The target is a DUF447 family protein from Euryarchaeota.

Target sequence: MGLLKEGINEVIATTHCNAAPIGIINRNRIARMVLFHHSHTATNVERYGWIVANFIFDPVLYVRTAFEDLPESDLVPEMVEGRRMYRLPDAEAWIAYNAAVERKTDEALIVRLRPLKEMVADLRLHPVNRGFNSIIDATVHATRYVMTGDPWLRKLIDHHASLVRKCGGTREWEALDLLLGYLDRAETGDCGDTPDTPAAPDKQGRSRTSERFRMGELNFR

Starting minibinder sequence: MKTKEQKKVRKRYRKRYKRRQKSALEALKEAKDNGATPEEMQYLVDSAAFDGMAKLFFRALKEAS

Modelled complex:
Amino acid sequence: MGLLKEGINEVIATTHCNAAPIGIINRNRIARMVLFHHSHTATNVERYGWIVANFIFDPVLYVRTAFEDLPESDLVPEMVEGRRMYRLPDAEAWIAYNAAVERKTDEALIVRLRPLKEMVADLRLHPVNRGFNSIIDATVHATRYVMTGDPWLRKLIDHHASLVRKCGGTREWEALDLLLGYLDRAETGDCGDTPDTPAAPDKQGRSRTSERFRMGELNFR
Amino acid sequence: MKTKEQKKVRKRYRKRYKRRQKSALEALKEAKDNGATPEEMQYLVDSAAFDGMAKLFFRALKEAS
């Protein structure tokens, strides 16, 4: 009973004092991820050799961990094979992985993941919700938009915002408000005045979108 | 709405983003033998490109303001 499906799985990865959304490729029972150098996740993988994949259906946490750091007090310690690892408190399930750098380029690590421990804490049925899915896609576009200002990316974000408003619930609407706040900070340049929202500030975003699969190139117009 | 210094930060991070995508994509071509499709590899490169870069970008904008 594996928790990962064949394909790319969206999880929130925790490492030492850090949480970030990430896609894990599961192909032929081999799990991998790609990390840019100097991200907190990449630094922690090189230093400590582990990650925890958290299965969580909180769109606010997904957005927050894409753009802000998570304080250490928000993580729960777990002992896995004699090592202290960290997970999110509200994860419905989690997998602790040995994380080995398989290949290293000038810019990125390709990391192979080997499961050490799987835990199921509190599984809930999650019907498909187009609002939740649109928060995931909009967040991926937003992490690119804030650096590039590409108006096409803004149109994609606005499209998904409309789906969030039509199909989402309260938590999806809160996630949208948070996401739009990060866009406003990027557009105005006012990154120091916004009080931090306490719910799991963190860094690094990870998401899948059909646009990224379709583009295949570096053109982001 | 944006200062001259903030425009320099934005240009710098756009260049870094593009360079990282190109380098990571080359490395991932060899990993293709491990079952990932070209589209999945591009998705992971794009995700890795944004891992931590948005946070670093916001920090740099704050320092430039």
């Amino acid at each position: 009973m594996g928790l990962l499906k064949e394909g790319i799985n969206e999880v929130i990865a925790t490492t030492h004092c850090n949480a970030a959304p990430i896609g894990i490729i599961n192909r032929n029972r081999i799990a991998r991820m790609v990390l840019f150098h100097h991200s907190h996740t990449a630094t922690n993988v090189e230093r400590y050799g582990w990650i925890v994949a958290n299965f969580i259906f909180d769109p606010v946490l997904y957005v927050r961990t894409a753009f802000e750091d998570l304080p250490e007090s928000d993580l729960v310690p777990e002992m896995v094979e004699g090592r202290r690892m960290y997970r999110l408190p509200d994860a419905e399930a989690w997998i602790a992985y040995n994380a080995a750098v398989e290949r290293k380029t000038d810019e990125a690590l390709i990391v192979r993941l080997r499961p050490l421990k799987e835990m199921v804490a509190d599984l809930r049925l999650h019907p498909v919700n187009r609002g939740f899915n649109s928060i995931i896609d909009a967040t991926v576009h937003a992490t690119r938009y804030v650096m590039t200002g590409d108006p096409w990316l803004r149109k994609l974000i606005d499209h998904h915002a409309s789906l969030v408003r039509k199909c989402g619930g309260t938590r999806e609407w809160e996630a949208l408000d948070l996401l739009l706040g990060y866009l406003d900070r990027a557009e105005t340049g006012d990154c120091g005045d916004t009080p931090d929202t306490p719910a799991a500030p963190d860094k690094q975003g990870r998401s899948r979108t059909s646009e990224r699969f379709r583009m295949g190139e570096l053109n982001f117009r | 709405m944006k200062t001259k210094e903030q425009k320099k930060v934005r240009k710098r991070y756009r260049k870094r983003y593009k360079r990282r995508q190109k380098s990571a994509l080359e490395a991932l071509k060899e990993a293709k033998d491990n079952g990932a499709t070209p589209e999945e590899m591009q998705y992971l490169v794009d995700s890795a490109a944004f891992d931590g870069m948005a946070k670093l970008f916001f920090r740099a904008l704050k320092e430039a303001s």

All structures and binding changes described here are computed predictions, not laboratory measurements.

## Variant 1

Problem: The binder's F50, in helix 2, grazes target V140 and T143, while F58, in helix 3, lies against target F67, V146, Y182, R185 and A186. Which way does predicted affinity move with F to G at position 50 and F to L at position 58?

Solution: It stays about level, so the starting design remains the parent sequence. L58 keeps only target F67, Y182 and A186, and G50 brushes T143. The binder shifts, and new contacts, including its Y17 against target M147, may offset the losses.

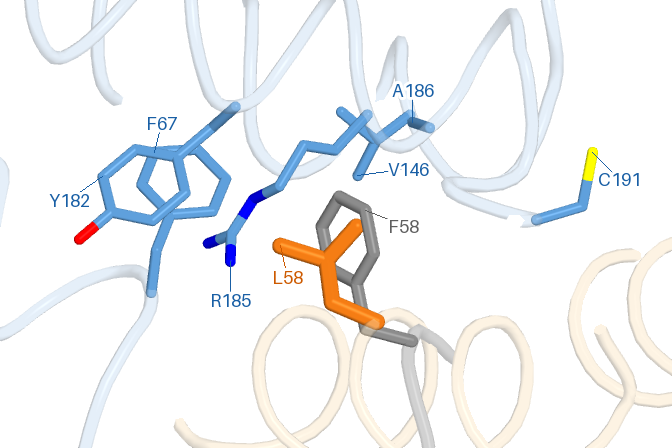
F to L at position 58 beside target F67, V146 and Y182, with the old side chain gray, the new one orange and target residues blue. Here and below, any dashes link polar atoms that lie close in one sampled model; the text counts only contacts that most of the models share.

## Variant 2

Problem: The binder's loop residue G52 just reaches target S39. Does G to H at position 52 improve predicted recognition?

Solution: No; it is essentially unaffected, and the parent sequence stays. The binder repositions, with H52 meeting target I22 and S39 and hydrogen bonding to the P21 backbone. Why these contacts bring no gain is unclear.

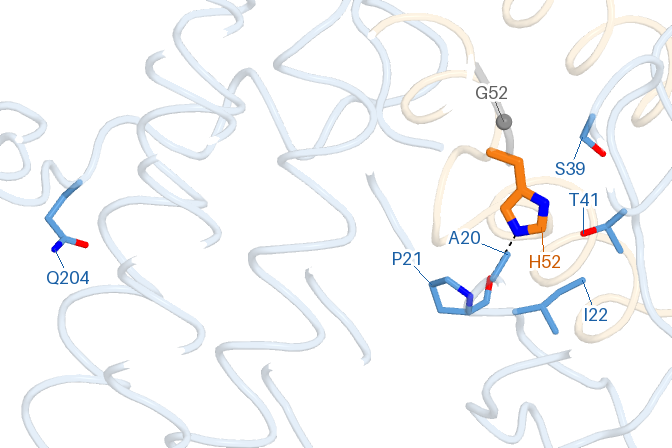
G to H at position 52 near target P21, I22 and S39.

## Variant 3

Problem: The binder's loop residue D51 skims target L35, F36 and S39, and F57, in helix 3, rests on target V146 and M147. After D to N at position 51 and F to A at position 57, is binding predicted to be more or less avid?

Solution: Less avid, it seems, and both mutations are dropped. The binder cannot be placed reliably. Losing either a charge or a hydrophobic ring could be responsible.

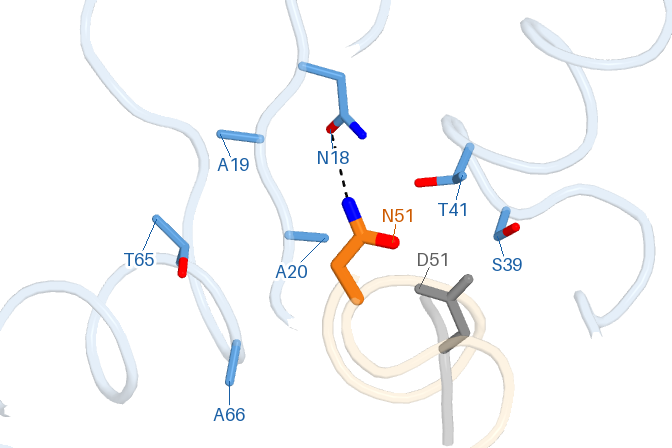
D to N at position 51 near target A20, S39 and T41.

## Variant 4

Problem: In binder helix 1, R20 lies along target F36 and E107, and A27 lightly touches target R103, T105 and I110. Could you say whether R to K at position 20 with A to L at position 27 favors binding?

Solution: No, the pair is predicted to be unfavorable and is discarded. No dependable complex emerges. Lysine lacks arginine's broad, flat tip, and leucine may crowd its neighbors, but neither mutation is tested alone.

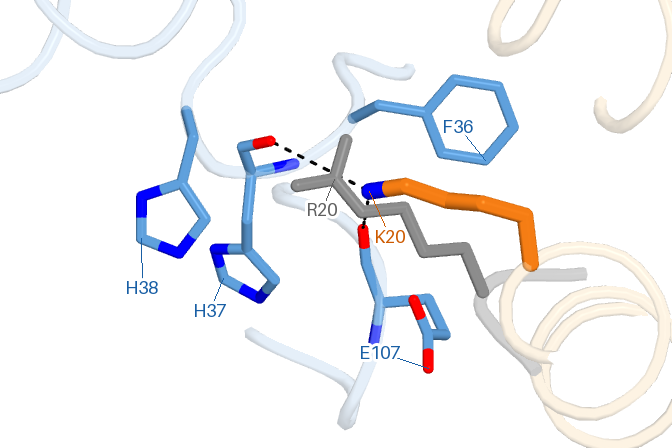
R to K at position 20 near target F36, H37 and E107.

## Variant 5

Problem: In binder helix 2, E40 grazes target I25 and R27, while E39 and D46 have no lasting contacts. With E to K at position 39, E to R at position 40 and D to M at position 46, does the variant hold on more tightly?

Solution: Seemingly not; its predicted grip loosens, and the parent sequence stands. Its placement is uncertain. Replacing these acidic residues makes the helix much more positive, which may be unwelcome near target R27.

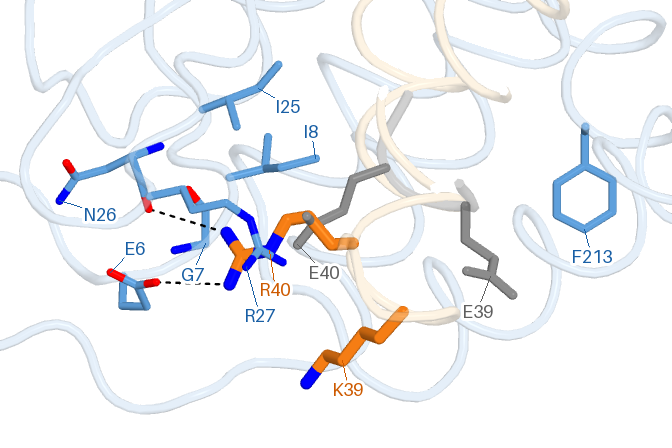
E to R at position 40 and E to K at position 39, with target I8, I25 and R27.

## Variant 6

Problem: The binder's F57 covers target V146 and M147. Which direction does predicted affinity take with F to A at position 57 alone?

Solution: Downward, so F57 stays. No trustworthy arrangement is found. Alanine is probably too small to cover this hydrophobic patch, a loss that could also account for variant 3.

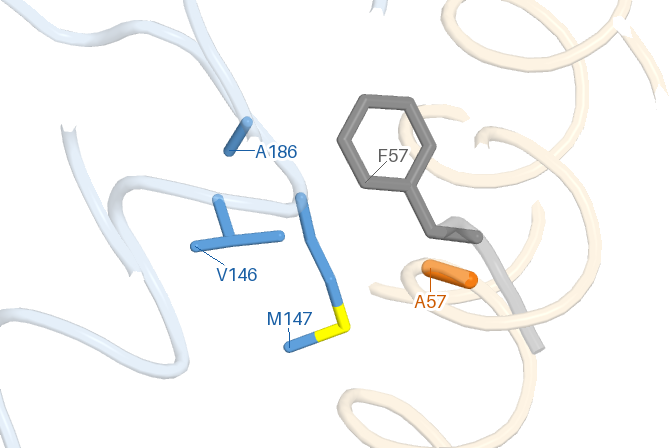
F to A at position 57 beside target V146, M147 and A186.

## Variant 7

Problem: The binder's L61, in helix 3, only brushes target C191. Does L to K at position 61 improve predicted recognition?

Solution: No, recognition worsens, and leucine is retained. The modelled complex is unreliable. So light a contact explains little, though leucine might support the binder's own fold.

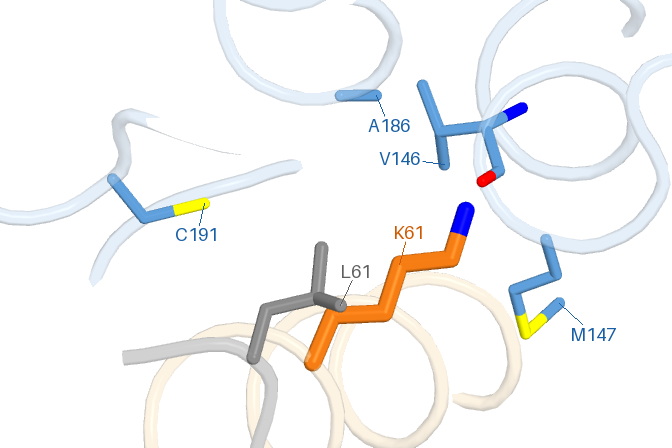
L to K at position 61, overlaid on the parent's pose, near target V146, M147 and C191.

## Variant 8

Problem: The binder's A31, in the loop after helix 1, makes no consistent target contact. After A to L at position 31, is predicted binding more or less avid?

Solution: Far more avid, and this variant becomes the parent sequence. L31 reaches target R32 and E102, probably covering the nonpolar stems of these charged side chains. The binder also resettles, bringing its Y17 against target M147 and into a hydrogen bond with R144, so some benefit may be indirect.

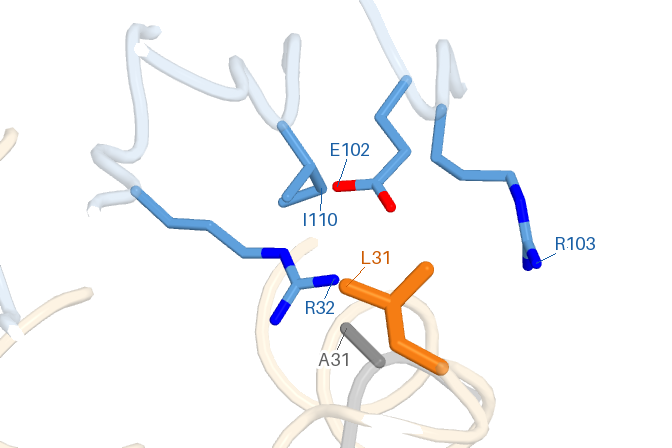
A to L at position 31 beside target R32 and E102.

## Variant 9

Problem: The binder's N-terminal K2 hydrogen bonds to the target's E187 backbone, A49 in helix 2 skims target F36 and T143, and K62 in helix 3 meets target C191. Are K to L at position 2, A to S at position 49 and K to R at position 62 favorable together?

Solution: Yes, favorable in the prediction, and all three enter the parent sequence. S49 hydrogen bonds to target T143, R62 stays against C191, and L2 trades its hydrogen bond for glancing contacts. The serine hydroxyl may help, but credit cannot be assigned.

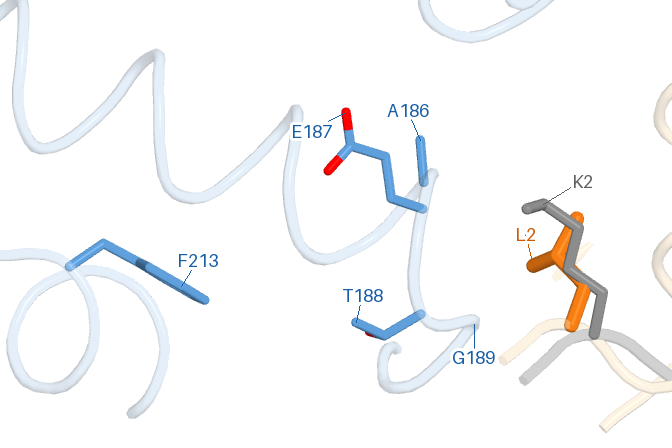
K to L at position 2 near target E187, T188 and G189.

## Variant 10

Problem: The binder's Y17, in helix 1, spans target R144, M147 and T148, and A54, in helix 3, nestles against target F67 and T143. With Y to N at position 17 and A to Q at position 54, is the hold tighter?

Solution: Seemingly not; the predicted hold weakens, and neither mutation is kept. N17 retains only target M147. Q54 adds a hydrogen bond to the target's A66 backbone, but binder S49 and D51 lose theirs to T143 and S39. Lost aromatic surface or crowding at position 54 could each contribute.

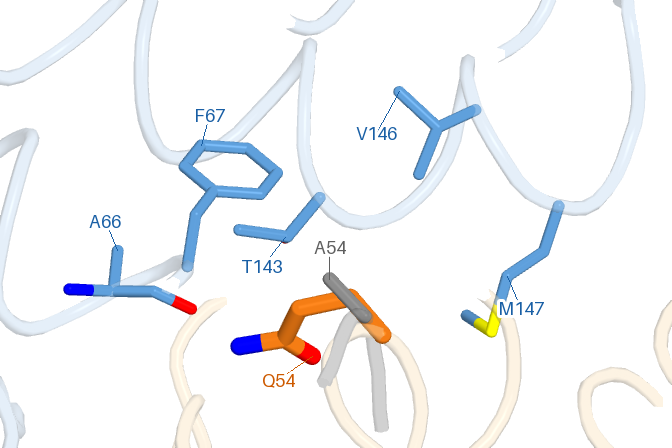
A to Q at position 54 beside target A66, F67 and T143.

## Variant 11

Problem: In binder helix 3, A54 contacts target F67 and T143, and F58 fills the site around target F67, V146 and Y182. K55 lies along target A66 to E68, with backbone hydrogen bonds and a salt bridge to D69. Where does predicted affinity go with A to T at position 54, K to S at position 55 and F to L at position 58?

Solution: Downward, leaving the parent sequence unchanged. T54 hydrogen bonds to the target's A66 backbone, but S55 hardly reaches the target and L58 keeps only A186. The losses may add up, although L58 is tolerated in variant 1.

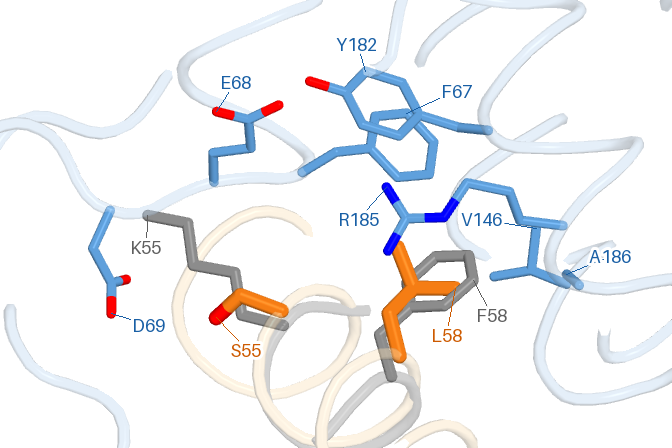
K to S at position 55 and F to L at position 58, with target F67, D69 and Y182.

## Variant 12

Problem: The binder's loop residue A36 grazes target I25, and F50 now sits against target P21, A66, T139 and V140. Do A to I at position 36 and F to R at position 50 improve predicted recognition?

Solution: Yes, recognition improves, and both join the parent sequence. I36 leans on target I25 and R27. R50 keeps those phenylalanine contacts and adds a salt bridge to target E10. Arginine's long stem and charged tip plausibly suit this mixed site, though either mutation could drive the gain.

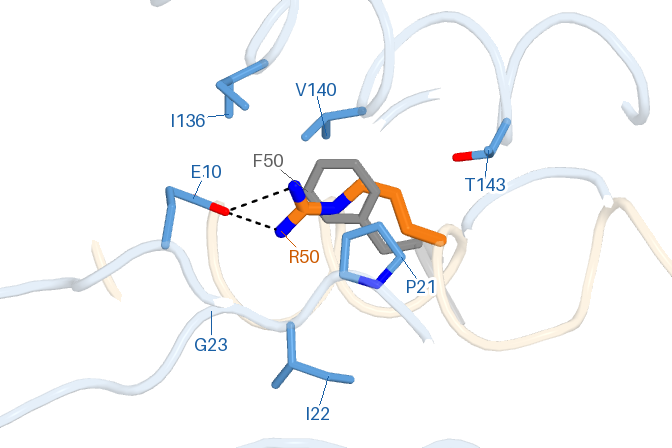
F to R at position 50 near target E10, P21 and V140.

## Variant 13

Problem: The binder's K55 now hydrogen bonds to the target's A19 backbone, runs along F67 to D69 and forms a salt bridge with D69. After K to S at position 55 alone, is binding more or less avid?

Solution: Apparently neither; predicted binding is about the same, and the parent sequence keeps lysine. S55 merely brushes target F67 and D69. The salt bridge seems dispensable here, suggesting that variant 11 suffers from its other mutations or their combination.

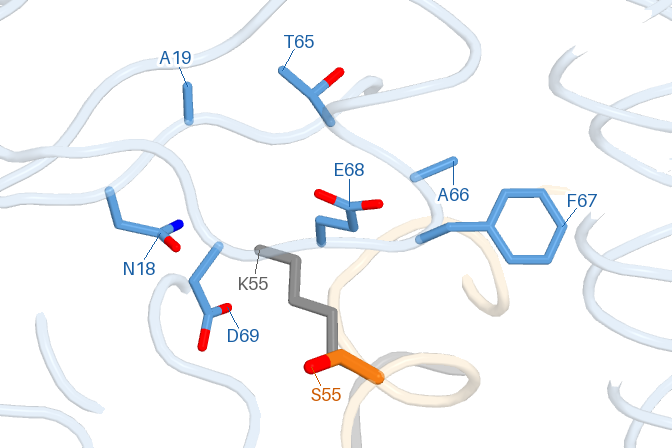
K to S at position 55 near target F67, E68 and D69.

## Variant 14

Problem: The binder's E30, in helix 1, forms a salt bridge with target R103, and L61 rests against target C191. Would you call E to D at position 30 with L to A at position 61 favorable?

Solution: No, the prediction is unfavorable, and both are set aside. D30 holds target R103 only through its own backbone, and A61 loses steady contact. The binder shifts, and its R20 loses a salt bridge to target E107. Both replacements may simply be too short.

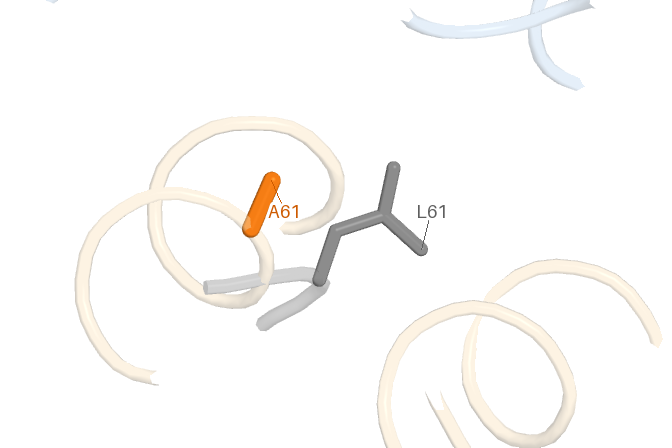
L to A at position 61, with the parent overlaid on the variant's pose and no target residue near enough to draw.

## Variant 15

Problem: In the binder's loops, I36 contacts target I25 and R27, while D51 sits against target A20 and I22 and hydrogen bonds to S39 and T41. With I to V at position 36 and D to L at position 51, does the variant hold on more tightly?

Solution: Seemingly not; its predicted grip loosens greatly, and the parent sequence is kept. V36 no longer reaches target R27. L51 still meets A20 and I22, but its side chain cannot hydrogen bond. Leaving the target's hydroxyls unpartnered is a likely cost, though the two mutations are not separated.

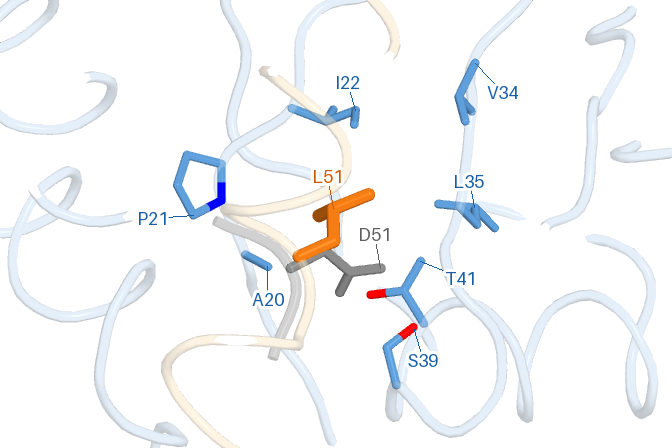
D to L at position 51 beside target I22, S39 and T41.

## What the predictions favor

The best design is variant 12, which also carries the mutations of variants 8 and 9 and is predicted to bind far better than the start.

Final sequence: MLTKEQKKVRKRYRKRYKRRQKSALEALKELKDNGITPEEMQYLVDSASRDGMAKLFFRALREAS

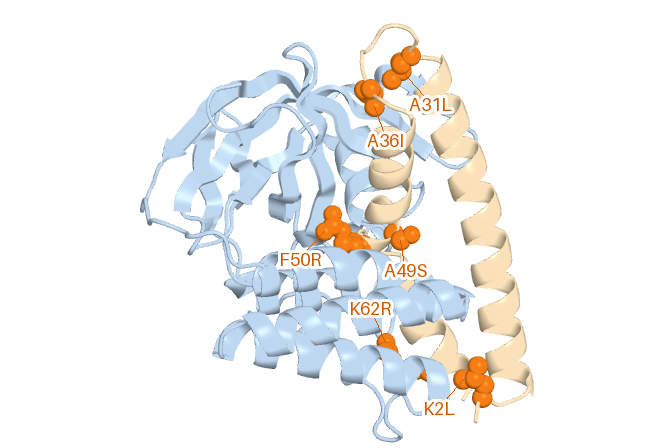
The final complex, with the target pale blue, the binder pale orange and side chains changed from the start as orange spheres.

The clearest predicted preferences are for large hydrophobic side chains: binder L31 against target R32 and E102, and F57 over V146 and M147. Leucine also outperforms lysine at binder position 61. Binder Y17 and F58 supply further aromatic contacts in the model, while I36 covers target I25.

Among polar contacts, the predictions favor binder R50 reaching target E10, D51 accepting hydrogen bonds from S39 and T41, and R20 and E30 pairing with E107 and R103. The evidence for these, and for Y17, I36 and F58, comes from combined mutations and is less certain. Binder positions 52 and 55 each tolerate the single substitution tried.

The predictions argue against shrinking F57 or putting lysine at position 61 and, more tentatively, against enlarging A54, making position 51 hydrophobic or stripping helix 2 of its acidic residues.